# Nanobody variants against a DUF465 domain-containing protein

The target was a DUF465 domain-containing protein from Pseudomonadota.

Target sequence: MFEDKNEMIRQELHDMELEHRALDSAVHALGKDAHADQLQIQRLKKRKLELKDRINRLQSKLIPDLDA

Starting nanobody (VHH), numbered sequentially along the chain: QLQLVESGGGLVQPGGSLRLSCEASGFGFRIIVTYWYRQAPGKQRELVAFILSDGLPEYADSVKGRFTISRDNAKNTVYLQMNSLRPEDTAIYYCVTNAIVNGRLETYWGKGTPVTVSS

Co-folded model of the target and the binder:
Amino acid sequence: MFEDKNEMIRQELHDMELEHRALDSAVHALGKDAHADQLQIQRLKKRKLELKDRINRLQSKLIPDLDA
Amino acid sequence: QLQLVESGGGLVQPGGSLRLSCEASGFGFRIIVTYWYRQAPGKQRELVAFILSDGLPEYADSVKGRFTISRDNAKNTVYLQMNSLRPEDTAIYYCVTNAIVNGRLETYWGKGTPVTVSS
């Protein structure tokens, strides 16, 4: 049903948001290395952006708000 | 609930190799990132490497080219292959995870495994 589908999507979004926070923590951990290579940091930030894009796409599958 | 157990530490000569293992056990968890940290006597803990759940590795500059982090998802185990070891690598090595447990992001630490590099 729609409600069951939305509930599953919201749970997946919650998990993906926690994953995004974990990646942010990893970026910060790498950044504390004073000699960290900017390419390493950029690669990890790209992973964060890719996850954010996936979150946005999944959000679009929720039942739309009717107040448009 | 998640427990981390490190193994594979020991005494080795400079230029030698060791392979550390970090096995995760428990229930109701999903690991997002696994790190290796190390702490030498009198020094602050420092990042060594980490690996994402999809296998993307990252390394501290001091170990790049010498250490390799990898994972075996079937065994819930992360490995740190340490080659070309130097006395400066002497430390207690800790396995650390960021994991989702019961809808919350939590951090878990192992007990540590000692590594000594000396002639």

No experiment stood behind these structures or binding outcomes; all were computed predictions.

## CDR2 and the target's Gln40 to Arg47 stretch

Trial 1 made the edit Tyr59→Asn, which undermined the predicted interaction relative to the starting design. In that first parent, binder Tyr59 formed a backbone hydrogen bond with target Gln40, whereas the variant could not be placed reliably on the target. A backbone bond does not require tyrosine, so the contact alone did not explain the loss. The ring may have helped hold this strand in position.

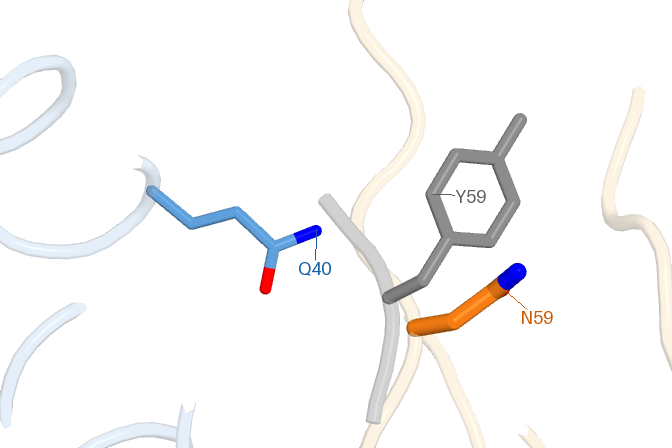
Tyr59→Asn beside target Gln40, with the old side chain in gray, the new one in orange and the target in blue. Only one of the repeated predictions is pictured each time, with dashes for its possible hydrogen bonds; only those that persist from model to model count as bonds in the text.

Trial 2 tested Phe50→Tyr, and predicted binding moved downward. Binder Phe50 lay against target Ala26 and Leu44, while the tyrosine variant had no dependable binding arrangement. The edit added only a hydroxyl, which probably found too little room or no hydrogen-bond partner on this apolar patch.

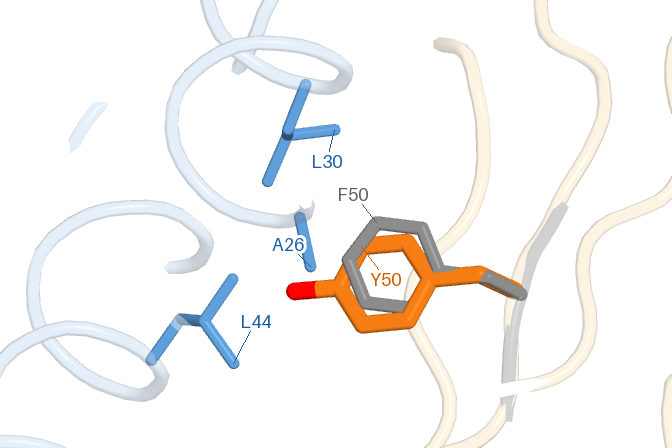
Phe50→Tyr near target Ala26, Leu30 and Leu44, with the variant laid onto the parent's pose.

In trial 3, the model indicated that Asp54→Thr likely diminished binding. Binder Asp54 formed a salt bridge with target Arg47, and the variant's position on the target was uncertain. Neutral threonine cannot supply that charge pairing, which plausibly accounted for the drop. The starting design remained the parent.

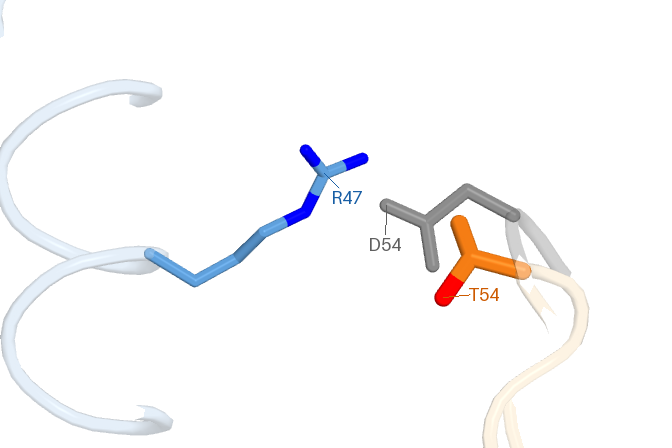
Asp54→Thr beside target Arg47.

## CDR1 near target Ala22 and CDR2 near target Arg47

With Ile32→Leu in trial 4, the predicted interaction was reinforced, and this variant became the parent. The CDR1 side chain rested on target Glu19 and Ala22 both before and after the edit. Elsewhere, binder Tyr35 gained a hydrogen bond to the backbone of target Ala26, and binder Ile100 lost its contact with target Asp15. Leucine has the same size as isoleucine but branches farther from the backbone, so it may have let the loop settle more comfortably against the helix.

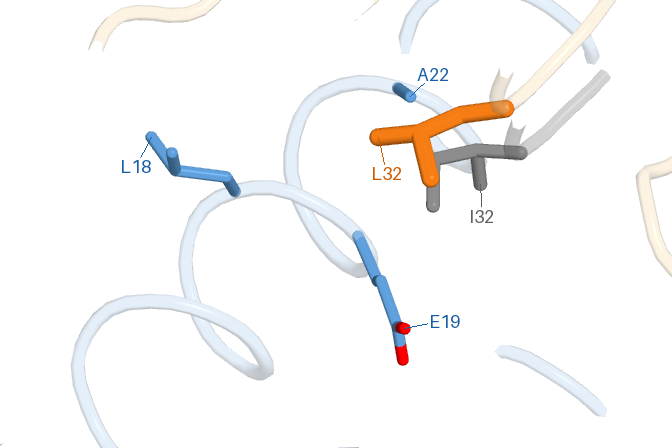
Ile32→Leu with target Leu18, Glu19 and Ala22.

Trial 5 introduced Leu56→Glu in CDR2, and expected binding fell sharply. Binder Leu56 had leaned on target Arg47. Glutamate might seem a natural partner for arginine, but no trustworthy complex emerged. Leucine probably covered the apolar part of the arginine side chain, and a carboxylate here may also have repelled binder Asp54, which already paired with that charge.

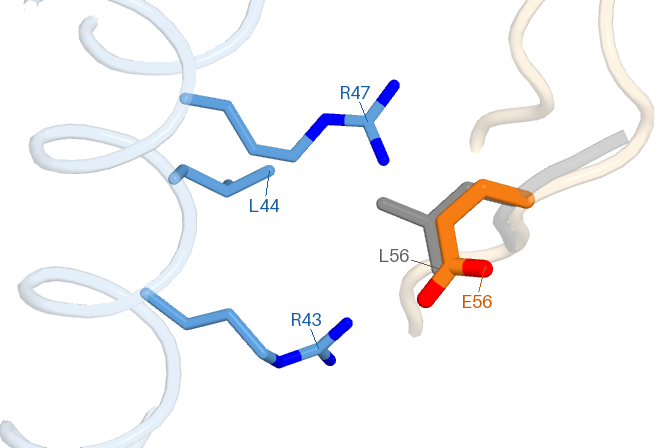
Leu56→Glu near target Arg43, Leu44 and Arg47, overlaid on the parent's pose.

According to the model, Asp54→Glu in trial 6 likely weakened binding by a wide margin. The edit kept the charge that had paired with target Arg47, yet the variant had no well-defined placement. Together with the threonine result, this suggested that the salt bridge depended on both the negative charge and the short reach of aspartate.

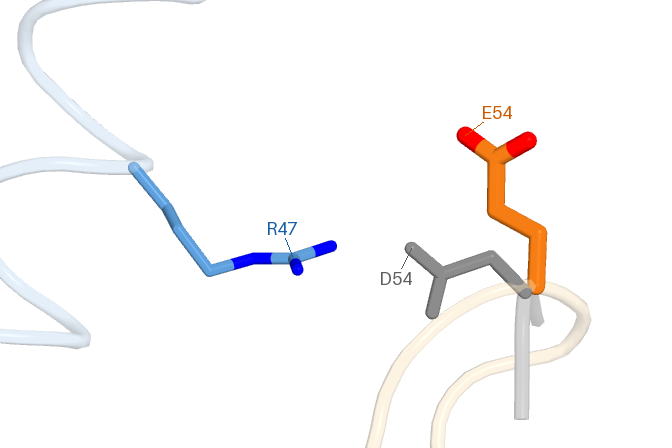
Asp54→Glu and target Arg47, with the variant superimposed on the parent's pose.

Owing to Val33→Thr in trial 7, the computed interaction was severely undermined. Binder Val33 in CDR1 sat against target Ala22, and the variant's contacts could not be established. Threonine is close to valine in shape but swaps a methyl for a hydroxyl. The likely cost was burying that polar group against an alanine side chain that could not bond with it.

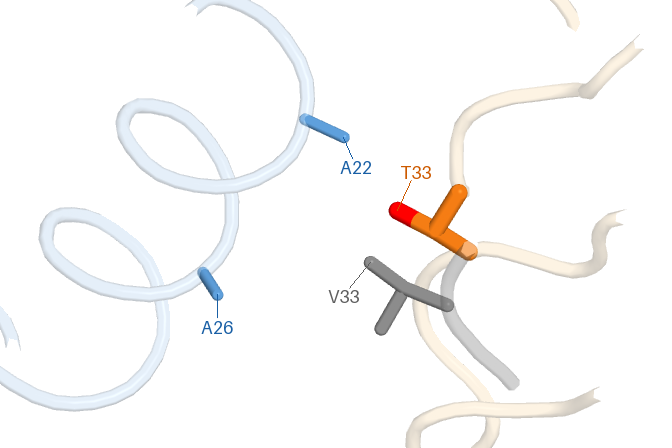
Val33→Thr facing target Ala22 and Ala26.

Trial 8 tested Leu32→Tyr, and the predicted direction of binding was steeply downward. Binder Leu32 had fitted against target Glu19 and Ala22, but tyrosine yielded no credible arrangement. Since isoleucine and leucine were both accommodated, the long, rigid ring was probably too large for the space beside the helix.

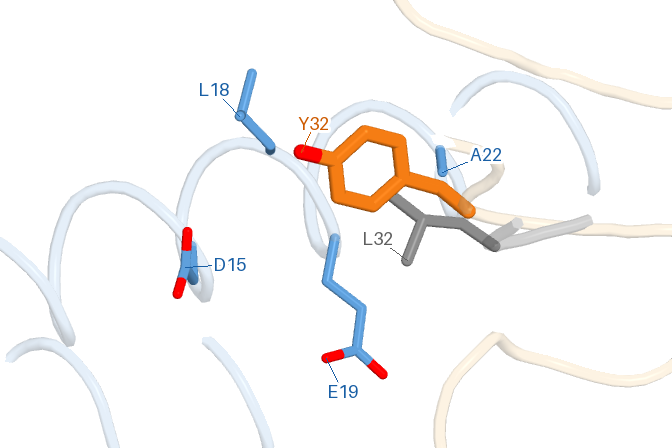
Leu32→Tyr among target Asp15, Leu18, Glu19 and Ala22.

## Packing against the target's helices

In trial 9, the model suggested that Tyr35→Asn greatly diminished binding. Binder Tyr35 in CDR1 both pressed against target Ala26 and hydrogen-bonded to its backbone. The variant could not be positioned with any certainty. Asparagine can donate a hydrogen bond too, but it presumably lacked the reach and broad packing surface of the ring.

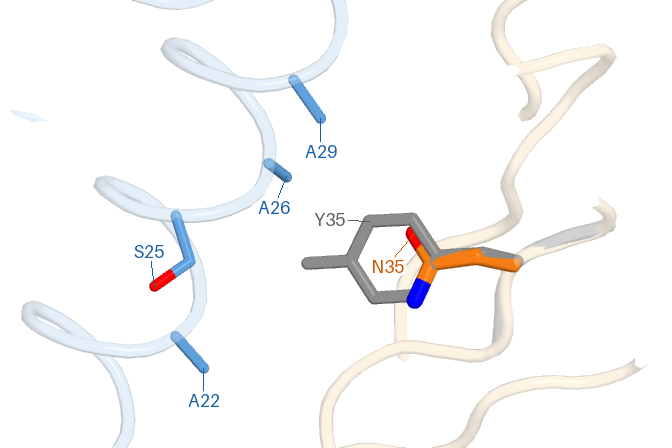
Tyr35→Asn laid onto the parent's pose, with target Ala22, Ser25, Ala26 and Ala29.

With Leu56→Asp in trial 10, the predicted interaction was badly weakened. The parent's leucine lay along target Arg47, and the aspartate variant gave no reliable complex. Acidic residues of both lengths had now fared poorly here, which pointed to unwanted charge or lost apolar surface more than to a problem of reach.

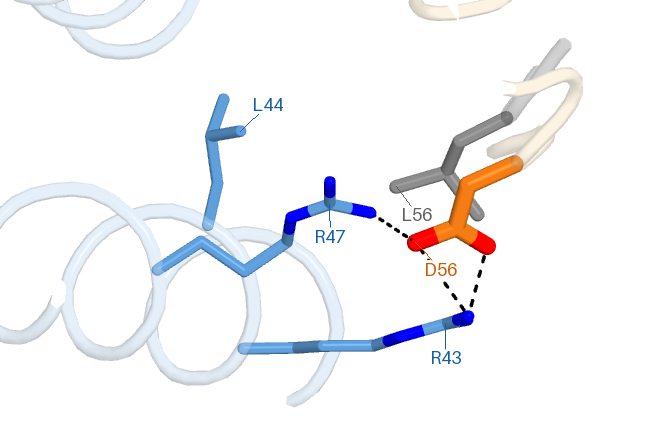
Leu56→Asp beside target Arg43, Leu44 and Arg47.

Trial 11 made the CDR3 edit Ile100→Leu, and modelled binding dropped far below the parent's. Binder Ile100 had contacted target Leu18, while the variant's placement was unresolved. Both residues are hydrophobic and equal in size, so the contact offered little explanation. Isoleucine's branching near the backbone may have supported the loop's shape. The same swap had helped at position 32, so its effect depended on the site.

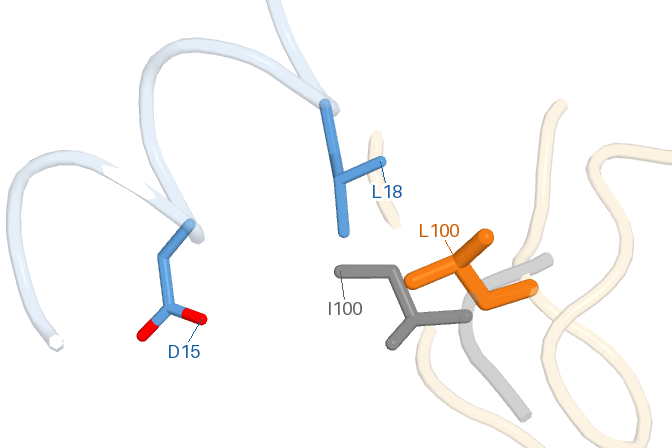
Ile100→Leu with target Asp15 and Leu18.

By the model's account, Leu52→Ser in trial 12 likely reduced binding. Binder Leu52 in CDR2 had nestled against target Leu23 and Arg47. The variant sat on the target in a different way, with Ser52 only grazing target Ser25. A small polar side chain probably could not fill the space that had helped set the parent's orientation.

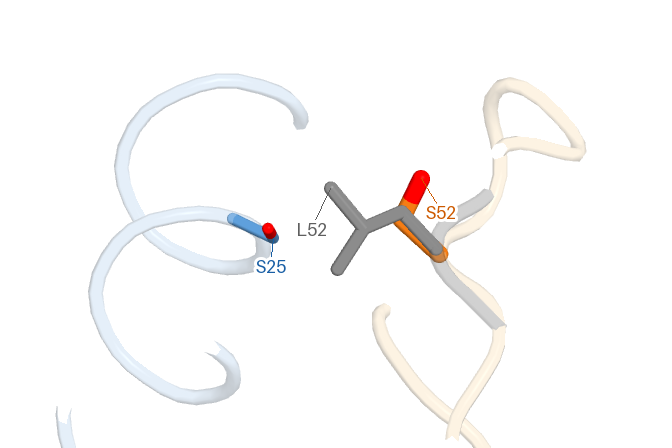
Leu52→Ser near target Ser25, with the parent laid onto the variant's pose.

Due to Tyr35→Pro in trial 13, the expected interaction was heavily undermined. The edit removed the ring and hydroxyl that had engaged target Ala26, and no convincing complex was obtained. Proline may also have distorted the binder's strand, although the similar result with asparagine suggested that losing tyrosine was damaging in itself. The parent still carried only Ile32→Leu.

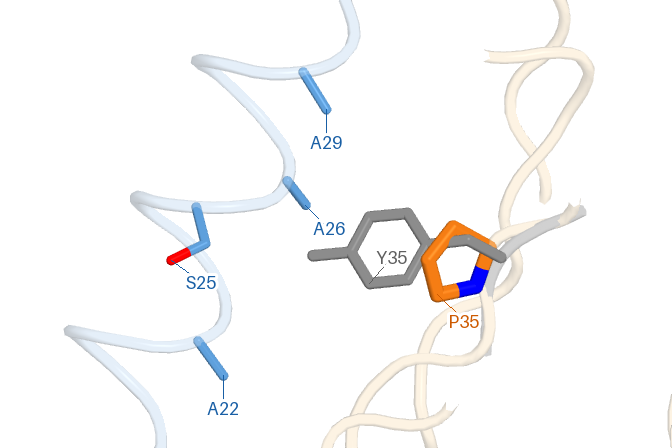
Tyr35→Pro overlaid on the parent's pose, with target Ala22, Ser25, Ala26 and Ala29.

## Loop contacts near target His14, Glu19 and Gln40

Trial 14 tested Gly103→Ser in CDR3, and predicted binding moved sharply upward. The variant became the parent. Binder residue 103 made a backbone hydrogen bond with target His14 as either glycine or serine, so no new contact explained the gain. Serine allows fewer backbone conformations than glycine and may have steadied the loop in a shape suited to that bond.

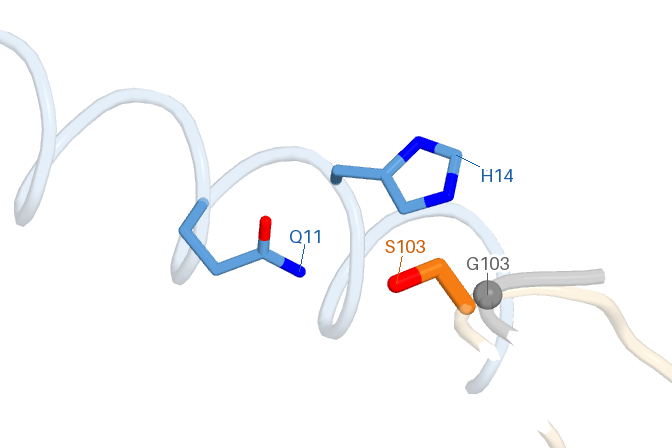
Gly103→Ser beside target Gln11 and His14.

Trial 15 applied Leu32→Tyr to the new parent, and the model again indicated much weaker binding. Leucine's fit against target Glu19 and Ala22 gave way to an uncertain placement of the whole binder. Serine in CDR3 evidently did not offset the presumed crowding in CDR1.

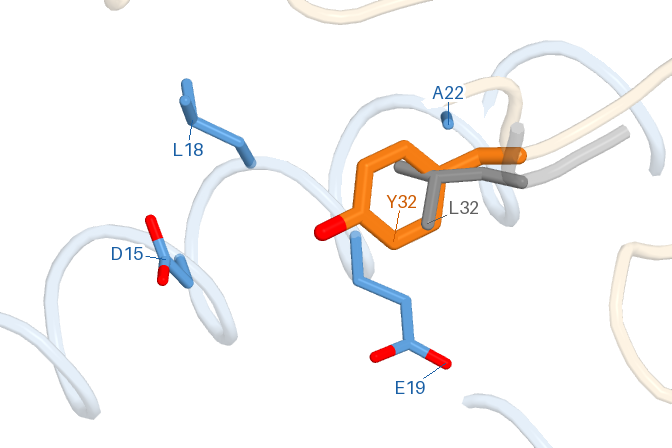
Leu32→Tyr with target Asp15, Leu18, Glu19 and Ala22.

With the CDR2 edit Glu58→Ala in trial 16, the predicted interaction was reinforced, and the edit was carried forward. Binder Glu58 had hydrogen-bonded to target Gln40, rested against Gln40 and Leu44, and formed a salt bridge with Arg43. Alanine merely brushed target Leu30, Gln40 and Leu44. Binder Lys64 gained packing against target Asp37 but lost its hydrogen bond to Gln40, and binder Tyr35 lost its bond to the backbone of target Ala26.

These changes were mostly losses and did not explain the improvement. One possibility was that stripping water from a carboxylate beside the target's leucines had cost more than its polar contacts repaid.

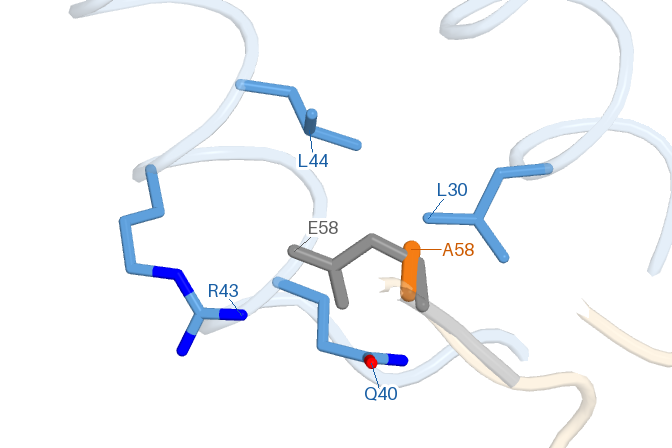
Glu58→Ala among target Leu30, Gln40, Arg43 and Leu44.

Trial 17 tested Arg30→Lys in CDR1, and predicted binding stayed about level, so the parent was retained. Binder Arg30 formed a salt bridge with target Glu19, whereas lysine kept no consistent contact with the target. The bridge therefore seemed to contribute little, as is common for ion pairs exposed to water.

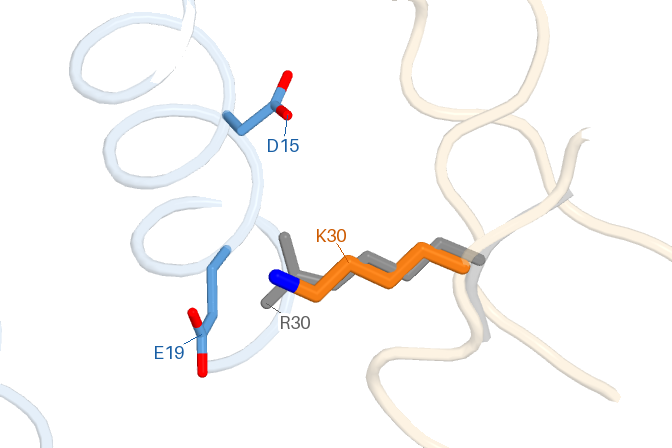
Arg30→Lys near target Asp15 and Glu19.

## The whole interface

The best design overall carried Ile32→Leu/Glu58→Ala/Gly103→Ser. It was predicted to bind far better than the starting design, and its interface was modelled with confidence.

Final sequence: QLQLVESGGGLVQPGGSLRLSCEASGFGFRILVTYWYRQAPGKQRELVAFILSDGLPAYADSVKGRFTISRDNAKNTVYLQMNSLRPEDTAIYYCVTNAIVNSRLETYWGKGTPVTVSS

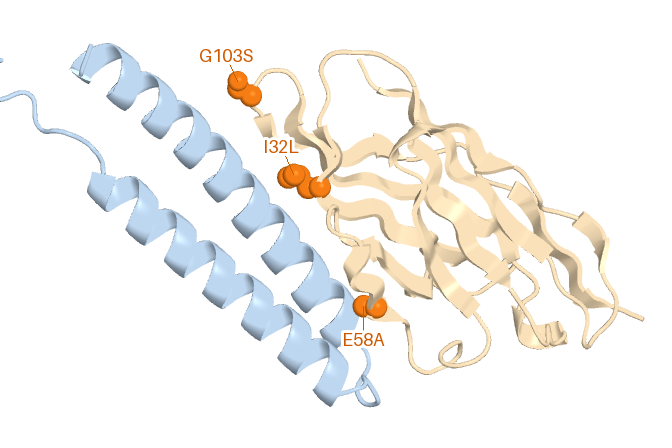
The whole final complex, with the target in pale blue, the binder in pale orange and the side chains of Ile32→Leu/Glu58→Ala/Gly103→Ser as orange spheres.

The predictions favored a closely fitted, largely apolar surface against the target's helices. Binder Leu32 and Val33 covered target Ala22, and binder Tyr35 lay on Ala26. Binder Phe50 and Leu52 together met target Leu23, Ala26, Leu30 and Leu44, while binder Ile100 contacted Asp15 and Leu18. Shape appeared to matter as much as hydrophobicity, with leucine preferred at 32, isoleucine at 100, tyrosine at 35 and a ring without a hydroxyl at 50. Binder Leu47, Asn98 and Leu105 extended the packing but were never varied.

Around target Arg47, the favored pairing was a short acidic aspartate at binder position 54 with an apolar leucine at 56. Where backbone hydrogen bonds reached target Gln40 and His14, the predictions preferred tyrosine to asparagine at 59 and serine to glycine at 103. Salt bridges differed in apparent value: the one from binder Asp54 seemed important, the one from Arg30 seemed dispensable, and a small neutral alanine at 58 outdid the bridging glutamate. The bridge from binder Lys64 to target Asp37 went untested.

The predictions argued against polar groups at binder positions 33, 50 and 52, acids at 56, a bulky ring at 32, loss of the ring at 35, and a longer or neutral side chain at 54.